Side-chain swaps in a nanobody against an archaeal START domain protein

The target, an archaeal coenzyme Q-binding protein COQ10 START domain-containing protein (possibly one domain of it): MVTIVEIRDVDASADEVWDIVSDVDKDPEYWNGLASIRNTRREGNLIEREVVVVFMGRKGTQRIELVPKKLIQLTMIDGPLRGSREIRLVPLGAKRTKIEVSWDIQFSAIPDFAQGFVRSRLEEGTREALDRIAKAAQARRG

The starting nanobody: QVQLVESGGGLVQAEGSLRLSCLVSGDVSRINSMGWYRQAPGKQREFVARIYRDGYTIYADSVRGRFTISKDNSKKTLYLQMGSLQPEDTAVYYCRLLSGDGYWGQGTQVTVSS

Modelled complex:
């Protein structure tokens, strides 16, 4: 089990950041590792979806739970990775928010020769996604 | 290699209280957060509460003000203090670590009678 944590402070309110991150249908616009998604079930704040990841076109199934304005929990039910991703929002002020993305990944399920690549892709991809999210949230500050 | 044992469930009258415990065994030194979930009959499992290493807590709106999550690192135990219980709180309660998919306890049944 390995935890990866990436943090970004954003010059936008928690509500403005939430409007961006909670629109999970747009995840491929922010998360470069996703090629496509298809929601299979949506019931309020619970979402189940199929995804195709960019890496070798592999497929997966994910469950997402939204805790409005505060937390997005994503569980990788089936697919190339085992684990979860979590996005929490912590208000730092009226126009400033900390975004924390954490991954809990079972690297023991990944061949030794590929673990460094997978870790590097998760870290880089998360930083790039946070940059895109920050830009989008700050652009919505009107 | 991480094991979770929930306890403290039972039958309680409305407006009553219960305290759930989750004993965590194995290497948990690097876990960023721990939490509680519940599943009522015929419903999907839903979030209840989460506590982070830095002490920050997040609650579902349905339990805010009535439930308190806490932890004791020396005892490797996660707690959920449940107050003002209502029949709608009837469910199997599970603890979970952000240590990967499939780290769920067996759950503990909470039944709130009207």
């Amino acid at each position: 089990m390995v935890t990866i944590v990436e943090i970004r402070d954003v010059d936008a309110s928690a509500d403005e950041v939430w409007d961006i991150v909670s629109d999970v249908d747009k995840d491929p616009e922010y998360w470069n590792g996703l090629a496509s998604i298809r929601n299979t079930r949506r019931e309020g704040n619970l979402i189940e979806r199929e995804v195709v990841v960019v890496f070798m076109g592999r497929k997966g199934t994910q469950r997402i739970e939204l805790v409005p304005k505060k937390l997005i929990q994503l569980t990788m039910i089936d697919g190339p990775l085992r684990g979860s991703r979590e996005i929490r929002l912590v208000p730092l002020g009226a126009k400033r928010t900390k975004i924390e993305v954490s991954w809990d990944i079972q690297f023991s399920a990944i061949p030794d020769f590929a673990q460094g690549f997978v870790r590097s892709r998760l870290e880089e991809g998360t930083r790039e996604a946070l940059d895109r999210i920050a830009k989008a949230a700050q652009a919505r500050r009107g | 290699q991480v094991q979770l044992v929930e306890s403290g469930g039972g039958l309680v009258q409305a407006e009553g209280s219960l305290r759930l415990s989750c004993l965590v065994s194995g290497d948990v030194s690097r876990i960023n957060s721990m939490g509680w979930y519940r599943q009522a009959p015929g419903k999907q499992r839903e979030f209840v509460a989460r506590i982070y290493r830095d002490g920050y807590t997040i609650y579902a709106d349905s339990v805010r003000g009535r439930f308190t999550i806490s932890k004791d690192n020396s005892k490797k135990t996660l707690y959920l203090q449940m107050g003002s219980l209502q029949p709608e709180d009837t469910a199997v309660y599970y603890c979970r670590l952000l240590s990967g998919d499939g780290y769920w306890g067996q759950g503990t049944q909470v039944t709130v009678s009207s």

The site lies mostly on the target's β-strands. It mixes nonpolar side chains such as Val67, Leu71 and Val90 with charged and polar ones such as Lys70, Gln73, Thr75, Glu86 and Arg88. The nanobody meets it with framework residues and its three variable loops, CDR1, CDR2 and CDR3. Numbering is sequential along each chain, not by an antibody scheme.

All structures and binding changes here are a model's predictions, not laboratory observations. Each candidate is built from and compared with the incumbent, the best design up to that point, and its swaps carry forward only if it takes over. Swapped residues always belong to the nanobody.

1. What happens with glutamate in place of Tyr56, a CDR2 residue that rests against the target's Val90? Prediction: the candidate ranks far worse, and the starting design remains the incumbent. The model cannot place it on the target with confidence. A charged carboxylate is probably a poor substitute for a broad ring beside a nonpolar valine.

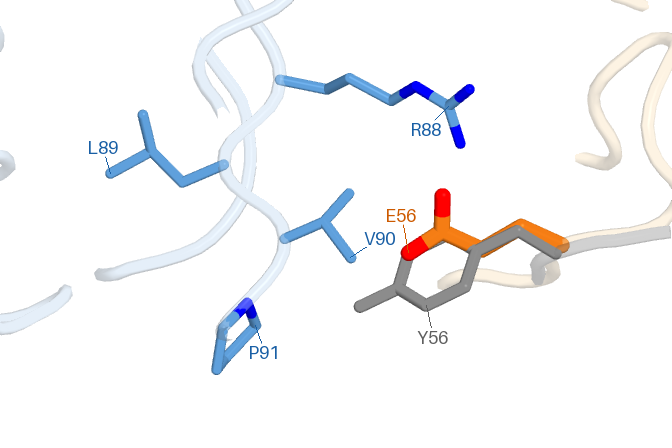
Glutamate in place of Tyr56 near target Arg88 and Val90, with the old side chain gray, the new one orange and the target's residues blue. Here and below, any dashes link polar atoms that lie close in one sampled model; the text goes by what most predictions agree on, which may be fewer bonds.

2. Also in CDR2, Ile58 lies against the target's Lys70 and Leu71. How does lysine in place of Ile58 fare? Prediction: binding is greatly reduced, and the swap is dropped. No dependable complex emerges. Lysine would give up a compact hydrophobic contact with Leu71 and bring a positive charge close to Lys70, either of which could hurt.

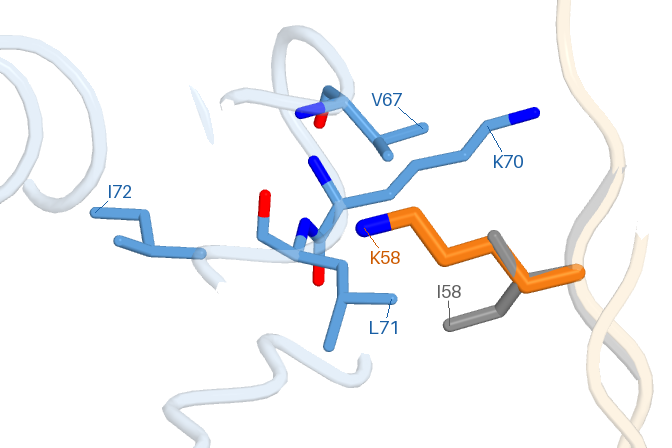
Lysine in place of Ile58, shown with target Val67, Lys70 and Leu71.

3. In CDR3, Ser99 touches the target's Met1 and Asp101 touches its Thr75. What follows from leucine in place of Ser99 together with asparagine in place of Asp101? Prediction: the pair is highly damaging, so neither swap is kept. The binding geometry becomes uncertain. One swap adds bulk and the other removes a charge, and this candidate cannot separate their effects.

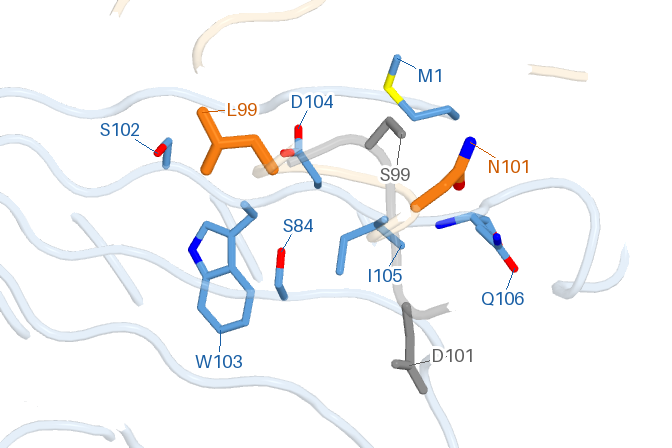
Leucine in place of Ser99 and asparagine in place of Asp101, with target Met1, Ser84 and Asp104.

4. Ser33 in CDR1 grazes the target's Glu86, and Leu98 in CDR3 leans on the same glutamate. What comes of alanine in place of Ser33 plus lysine in place of Leu98? Prediction: affinity decreases sharply, and the incumbent stands. The model finds no convincing placement. Although lysine might be expected to pair with Glu86, losing the leucine's nonpolar surface or the serine's hydroxyl may matter more.

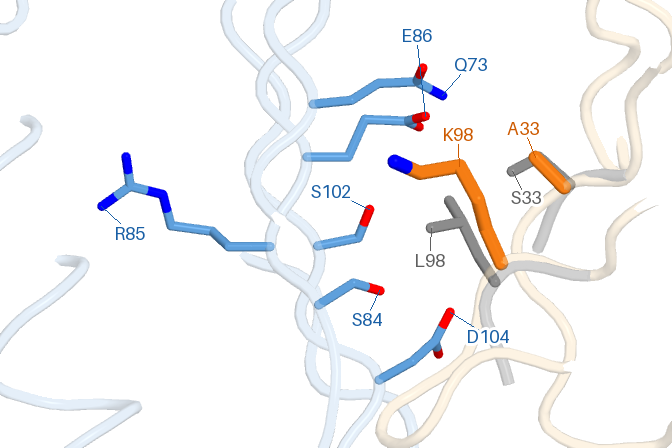
Alanine in place of Ser33 and lysine in place of Leu98, around target Ser84, Glu86 and Asp104.

5. What is the effect of leucine in place of Tyr56, the CDR2 neighbor of the target's Val90? Prediction: this candidate is far inferior by the score and is set aside. Its position on the target is unresolved. Since leucine and glutamate both fare badly, nonpolar character alone seems insufficient, and the flat ring may be what counts.

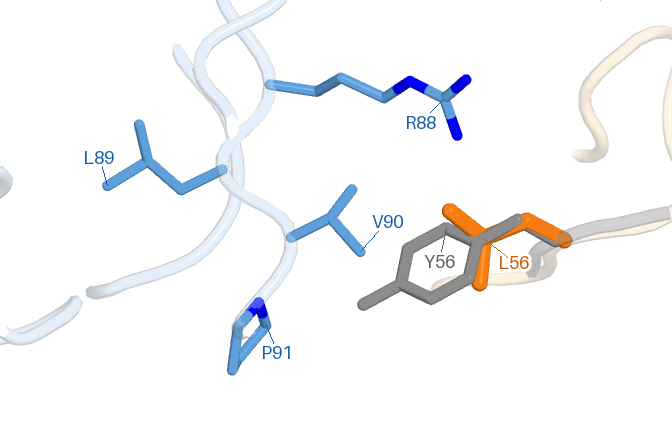
Leucine in place of Tyr56, beside target Arg88, Val90 and Pro91.

6. In CDR3, Ser99 contacts the target's Met1, while Gly100 only brushes its Gly83 and Gln106. How does the nanobody respond to leucine in place of Ser99 with isoleucine in place of Gly100? Prediction: binding is improved, and this candidate becomes the incumbent. Leu99 now lies against the target's Gln73 and Ser84, and Ile100 against its Met1 and Gly83. The nanobody's Arg96 loses a hydrogen bond to target Thr75, and its Leu98 leaves target Glu86. The larger side chains plausibly cover more of the strand surface, though neither can take the credit alone. Leu99 also appears in candidate 3, so its value may depend on its neighbors.

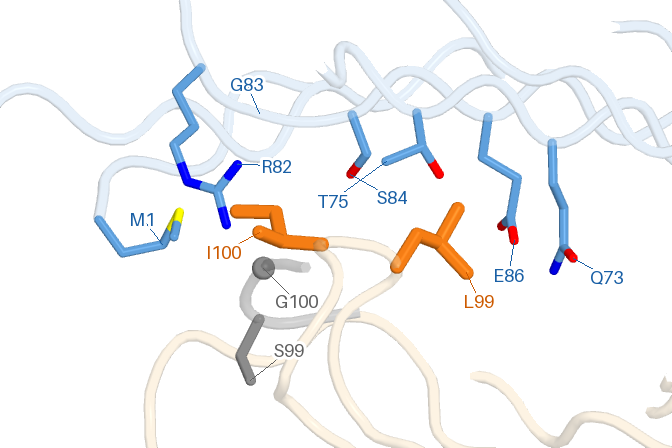
Leucine in place of Ser99 and isoleucine in place of Gly100, with target Met1, Gln73, Gly83 and Ser84.

7. Tyr52 in CDR2 hydrogen-bonds to the target's Glu86 and sits against both that residue and Arg88. What does phenylalanine in place of Tyr52 do? Prediction: affinity increases greatly, making this the new incumbent. The ring keeps both neighbors but loses the hydrogen bond. In CDR1, Ser33 now hydrogen-bonds to target Glu86, and Asn32 gains contact with target Ser102. Removing the hydroxyl may let the loops settle closer, with serine taking over as the glutamate's partner.

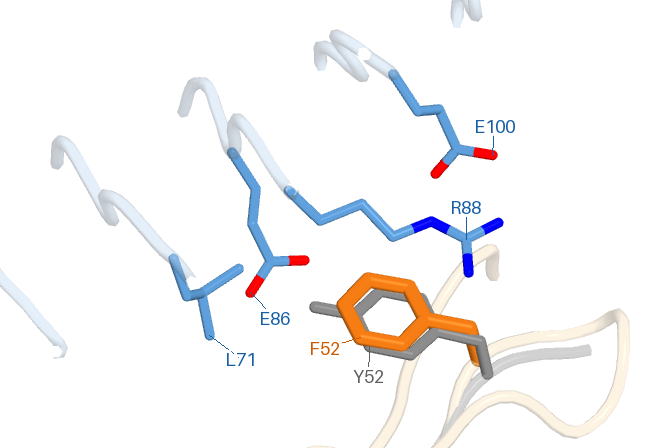
Phenylalanine in place of Tyr52, next to target Glu86 and Arg88.

8. Ile58 in CDR2 adjoins the target's Lys70 and Leu71. What results from its isomer, leucine, in place of Ile58? Prediction: the swap is very damaging and is not kept. Leucine reaches the same neighbors, but other contacts shift. The nanobody's Asp54 comes near the like charge of target Glu100, its Ile100 leaves target Met1, and its Asp101 gains a salt bridge to target Arg63. The local contacts do not explain so large a drop, though different branching might nudge the whole nanobody.

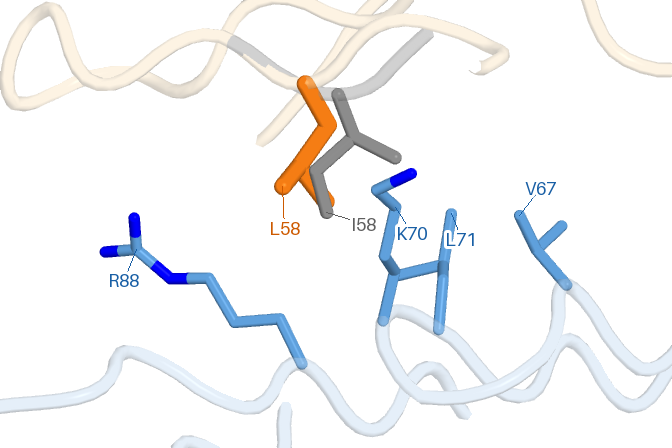
Leucine in place of Ile58, among target Val67, Lys70, Leu71 and Arg88.

9. Arg30 in CDR1 has a backbone hydrogen bond with the target's Thr3, and Ile58 in CDR2 meets its Lys70 and Leu71. Where does asparagine in place of Arg30, combined with lysine in place of Ile58, rank? Prediction: it ranks far worse, and both swaps are discarded. The modelled complex is unreliable. Lys58 was enough for such a result in candidate 2, so little can be concluded about Asn30.

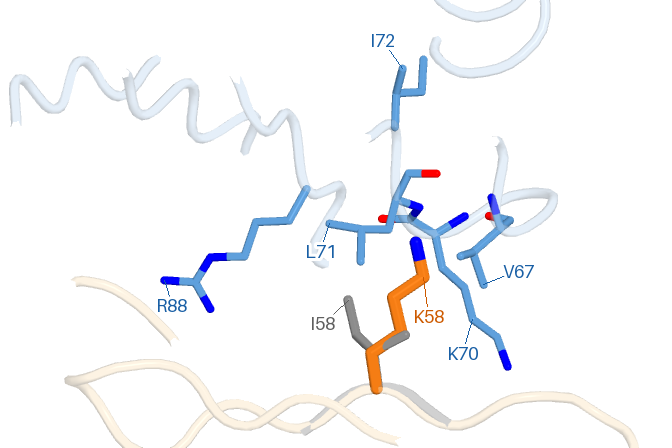
Lysine in place of Ile58, drawn with target Lys70, Leu71 and Arg88.

10. Arg50 in CDR2 forms a salt bridge with the target's Glu86. What happens with leucine in place of Arg50? Prediction: binding is severely reduced, leaving the incumbent as it is. The model settles on no trustworthy arrangement. Leucine cannot offer a counter-charge, so the glutamate would probably be covered without its ionic partner.

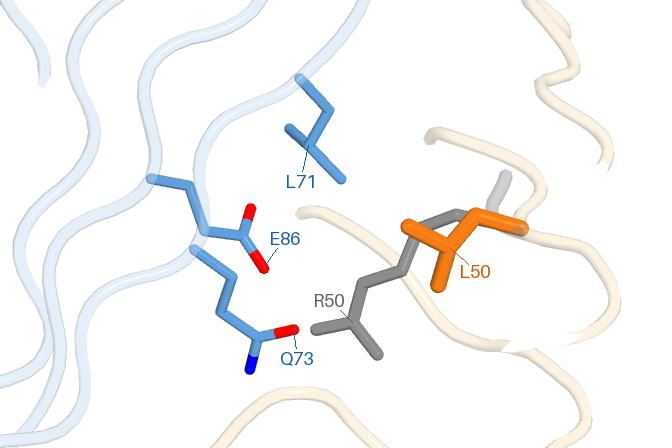
Leucine in place of Arg50, facing target Leu71, Gln73 and Glu86.

11. In the incumbent, Tyr56 of CDR2 rests on the target's Arg88 as well as Val90. How does phenylalanine in place of Tyr56 compare? Prediction: binding is essentially unchanged, so the incumbent keeps its tyrosine. Phenylalanine makes the same contacts. Taken with the glutamate and leucine candidates, this suggests that the aromatic ring does the work and the hydroxyl is optional.

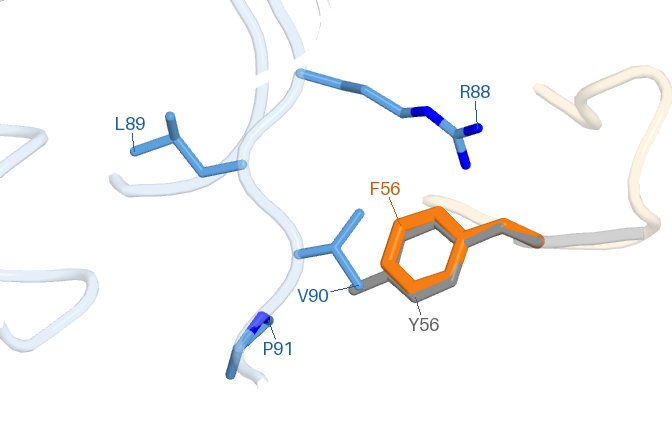
Phenylalanine in place of Tyr56, alongside target Arg88 and Val90.

12. Arg96 in CDR3 now makes only glancing contact with the target's Thr75. What follows from asparagine in place of Arg96? Prediction: the swap is advantageous, and the candidate takes over as incumbent. Asn96 has no lasting contact with the target, so no new interaction at this position explains the gain. Shedding a long, charged side chain with no good partner may ease the fit of CDR3.

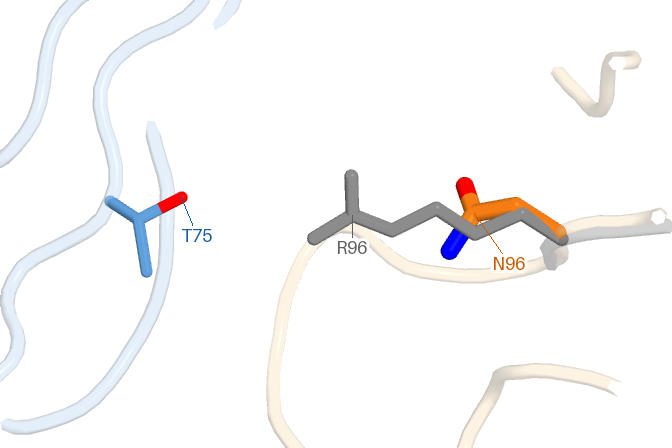
Asparagine in place of Arg96, shown with target Thr75.

13. What is the effect of tryptophan in place of Ile58, the CDR2 residue against the target's Lys70 and Leu71? Prediction: affinity decreases steeply, and isoleucine stays. The candidate cannot be positioned with any certainty. The large indole ring probably overfills a space suited to a compact side chain.

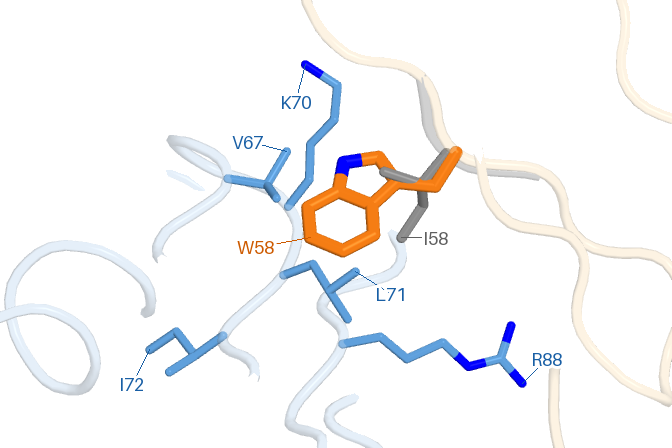
Tryptophan in place of Ile58, near target Val67, Lys70 and Leu71.

14. With Asn96 now in the nanobody, how does leucine in place of Ile58 fare at the CDR2 contact with the target's Lys70 and Leu71? Prediction: the candidate is inferior by the score, by less than in candidate 8, and is dropped. Leucine again keeps both neighbors. The nanobody's Asp54 approaches target Glu100 and its Arg45 approaches target Arg63, both like-charge pairings, while its Leu99 loses a backbone hydrogen bond to target Thr75. Isoleucine's particular shape seems to help hold the wider interface in register.

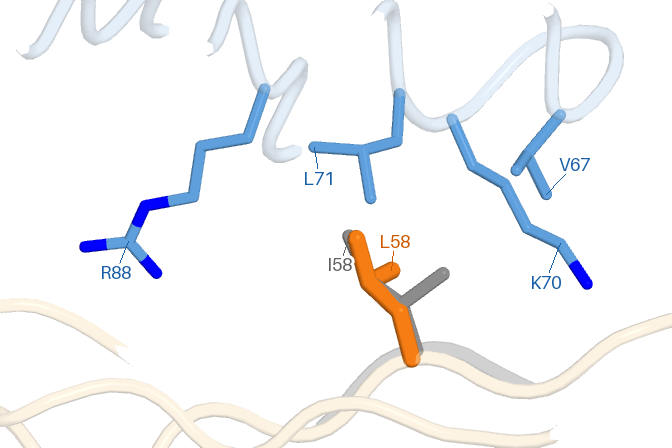
Leucine in place of Ile58, with target Val67, Lys70, Leu71 and Arg88.

15. Leu99 in CDR3 now lies against the target's Gln73 and Glu86 and has a backbone hydrogen bond with its Thr75. What does valine in place of Leu99 do? Prediction: binding is reduced, so leucine is retained. Val99 trades those contacts for target Met1 and Asp104. The nanobody's Arg50 gains packing against target Glu86, but its Arg45 nears the like charge of target Arg63. Valine may be too short to anchor the loop where leucine does.

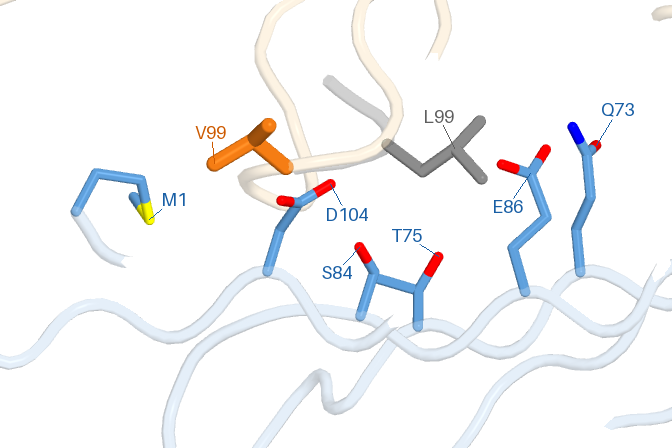
Valine in place of Leu99, with target Met1, Gln73, Thr75, Glu86 and Asp104.

16. Asp54 in CDR2 makes a salt bridge with the target's Arg88. What comes of serine in place of Asp54? Prediction: the candidate ranks far worse, and the incumbent holds. No credible binding mode is found. A short, neutral serine probably cannot replace the charge pairing with Arg88.

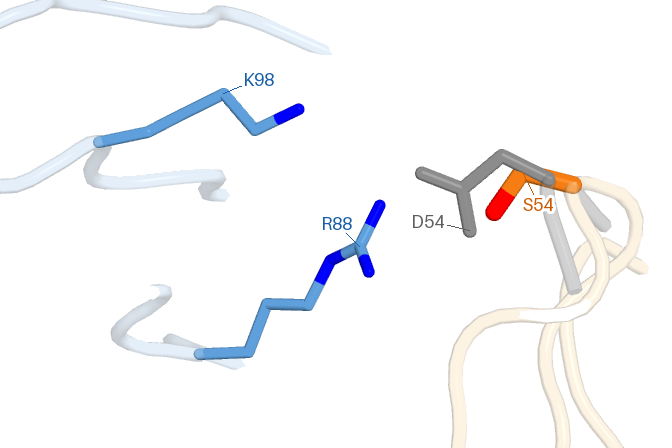
Serine in place of Asp54, near target Arg88 and Lys98.

The best design overall is candidate 12, which carries Phe52, Asn96, Leu99 and Ile100. It ranks far better than the start, and its predicted interface is confident.

Its sequence: QVQLVESGGGLVQAEGSLRLSCLVSGDVSRINSMGWYRQAPGKQREFVARIFRDGYTIYADSVRGRFTISKDNSKKTLYLQMGSLQPEDTAVYYCNLLLIDGYWGQGTQVTVSS

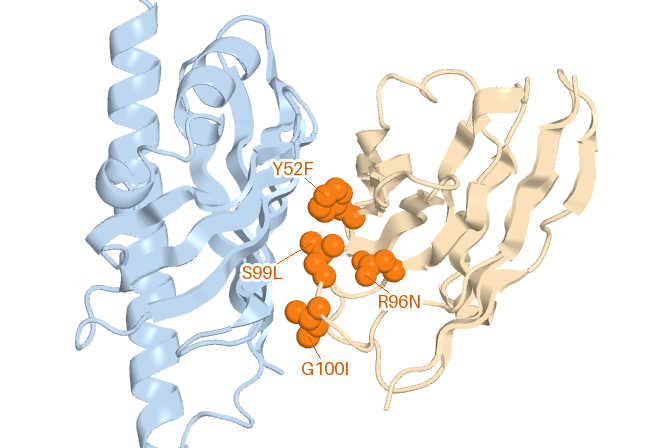
The whole final complex, with the target pale blue, the nanobody pale orange and the side chains that differ from the start as orange spheres.

Against this target, the predictions favor a CDR2 that complements both charge and shape. The nanobody's Arg50 pairs with target Glu86 and its Asp54 with target Arg88, and a neutral swap at either is predicted to be costly. Position 52 does better with phenylalanine than tyrosine, leaving the nanobody's Ser33 to hydrogen-bond with target Glu86. Position 56 wants an aromatic ring over target Arg88 and Val90. Position 58 prefers isoleucine against target Lys70 and Leu71.

In CDR3, the predictions favor leucine at 99, reaching target Gln73 and Glu86, together with isoleucine at 100 by target Gly83 and Gln106, and asparagine over arginine at 96. The framework adds contacts that no swap tests, including Tyr37 with target Gln73 and Phe47 with target Glu65, Val67 and Leu71.

The predictions argue against removing either CDR2 salt bridge, putting glutamate or leucine at 56, shortening Leu99 to valine, or replacing Ile58 with lysine, tryptophan or even leucine.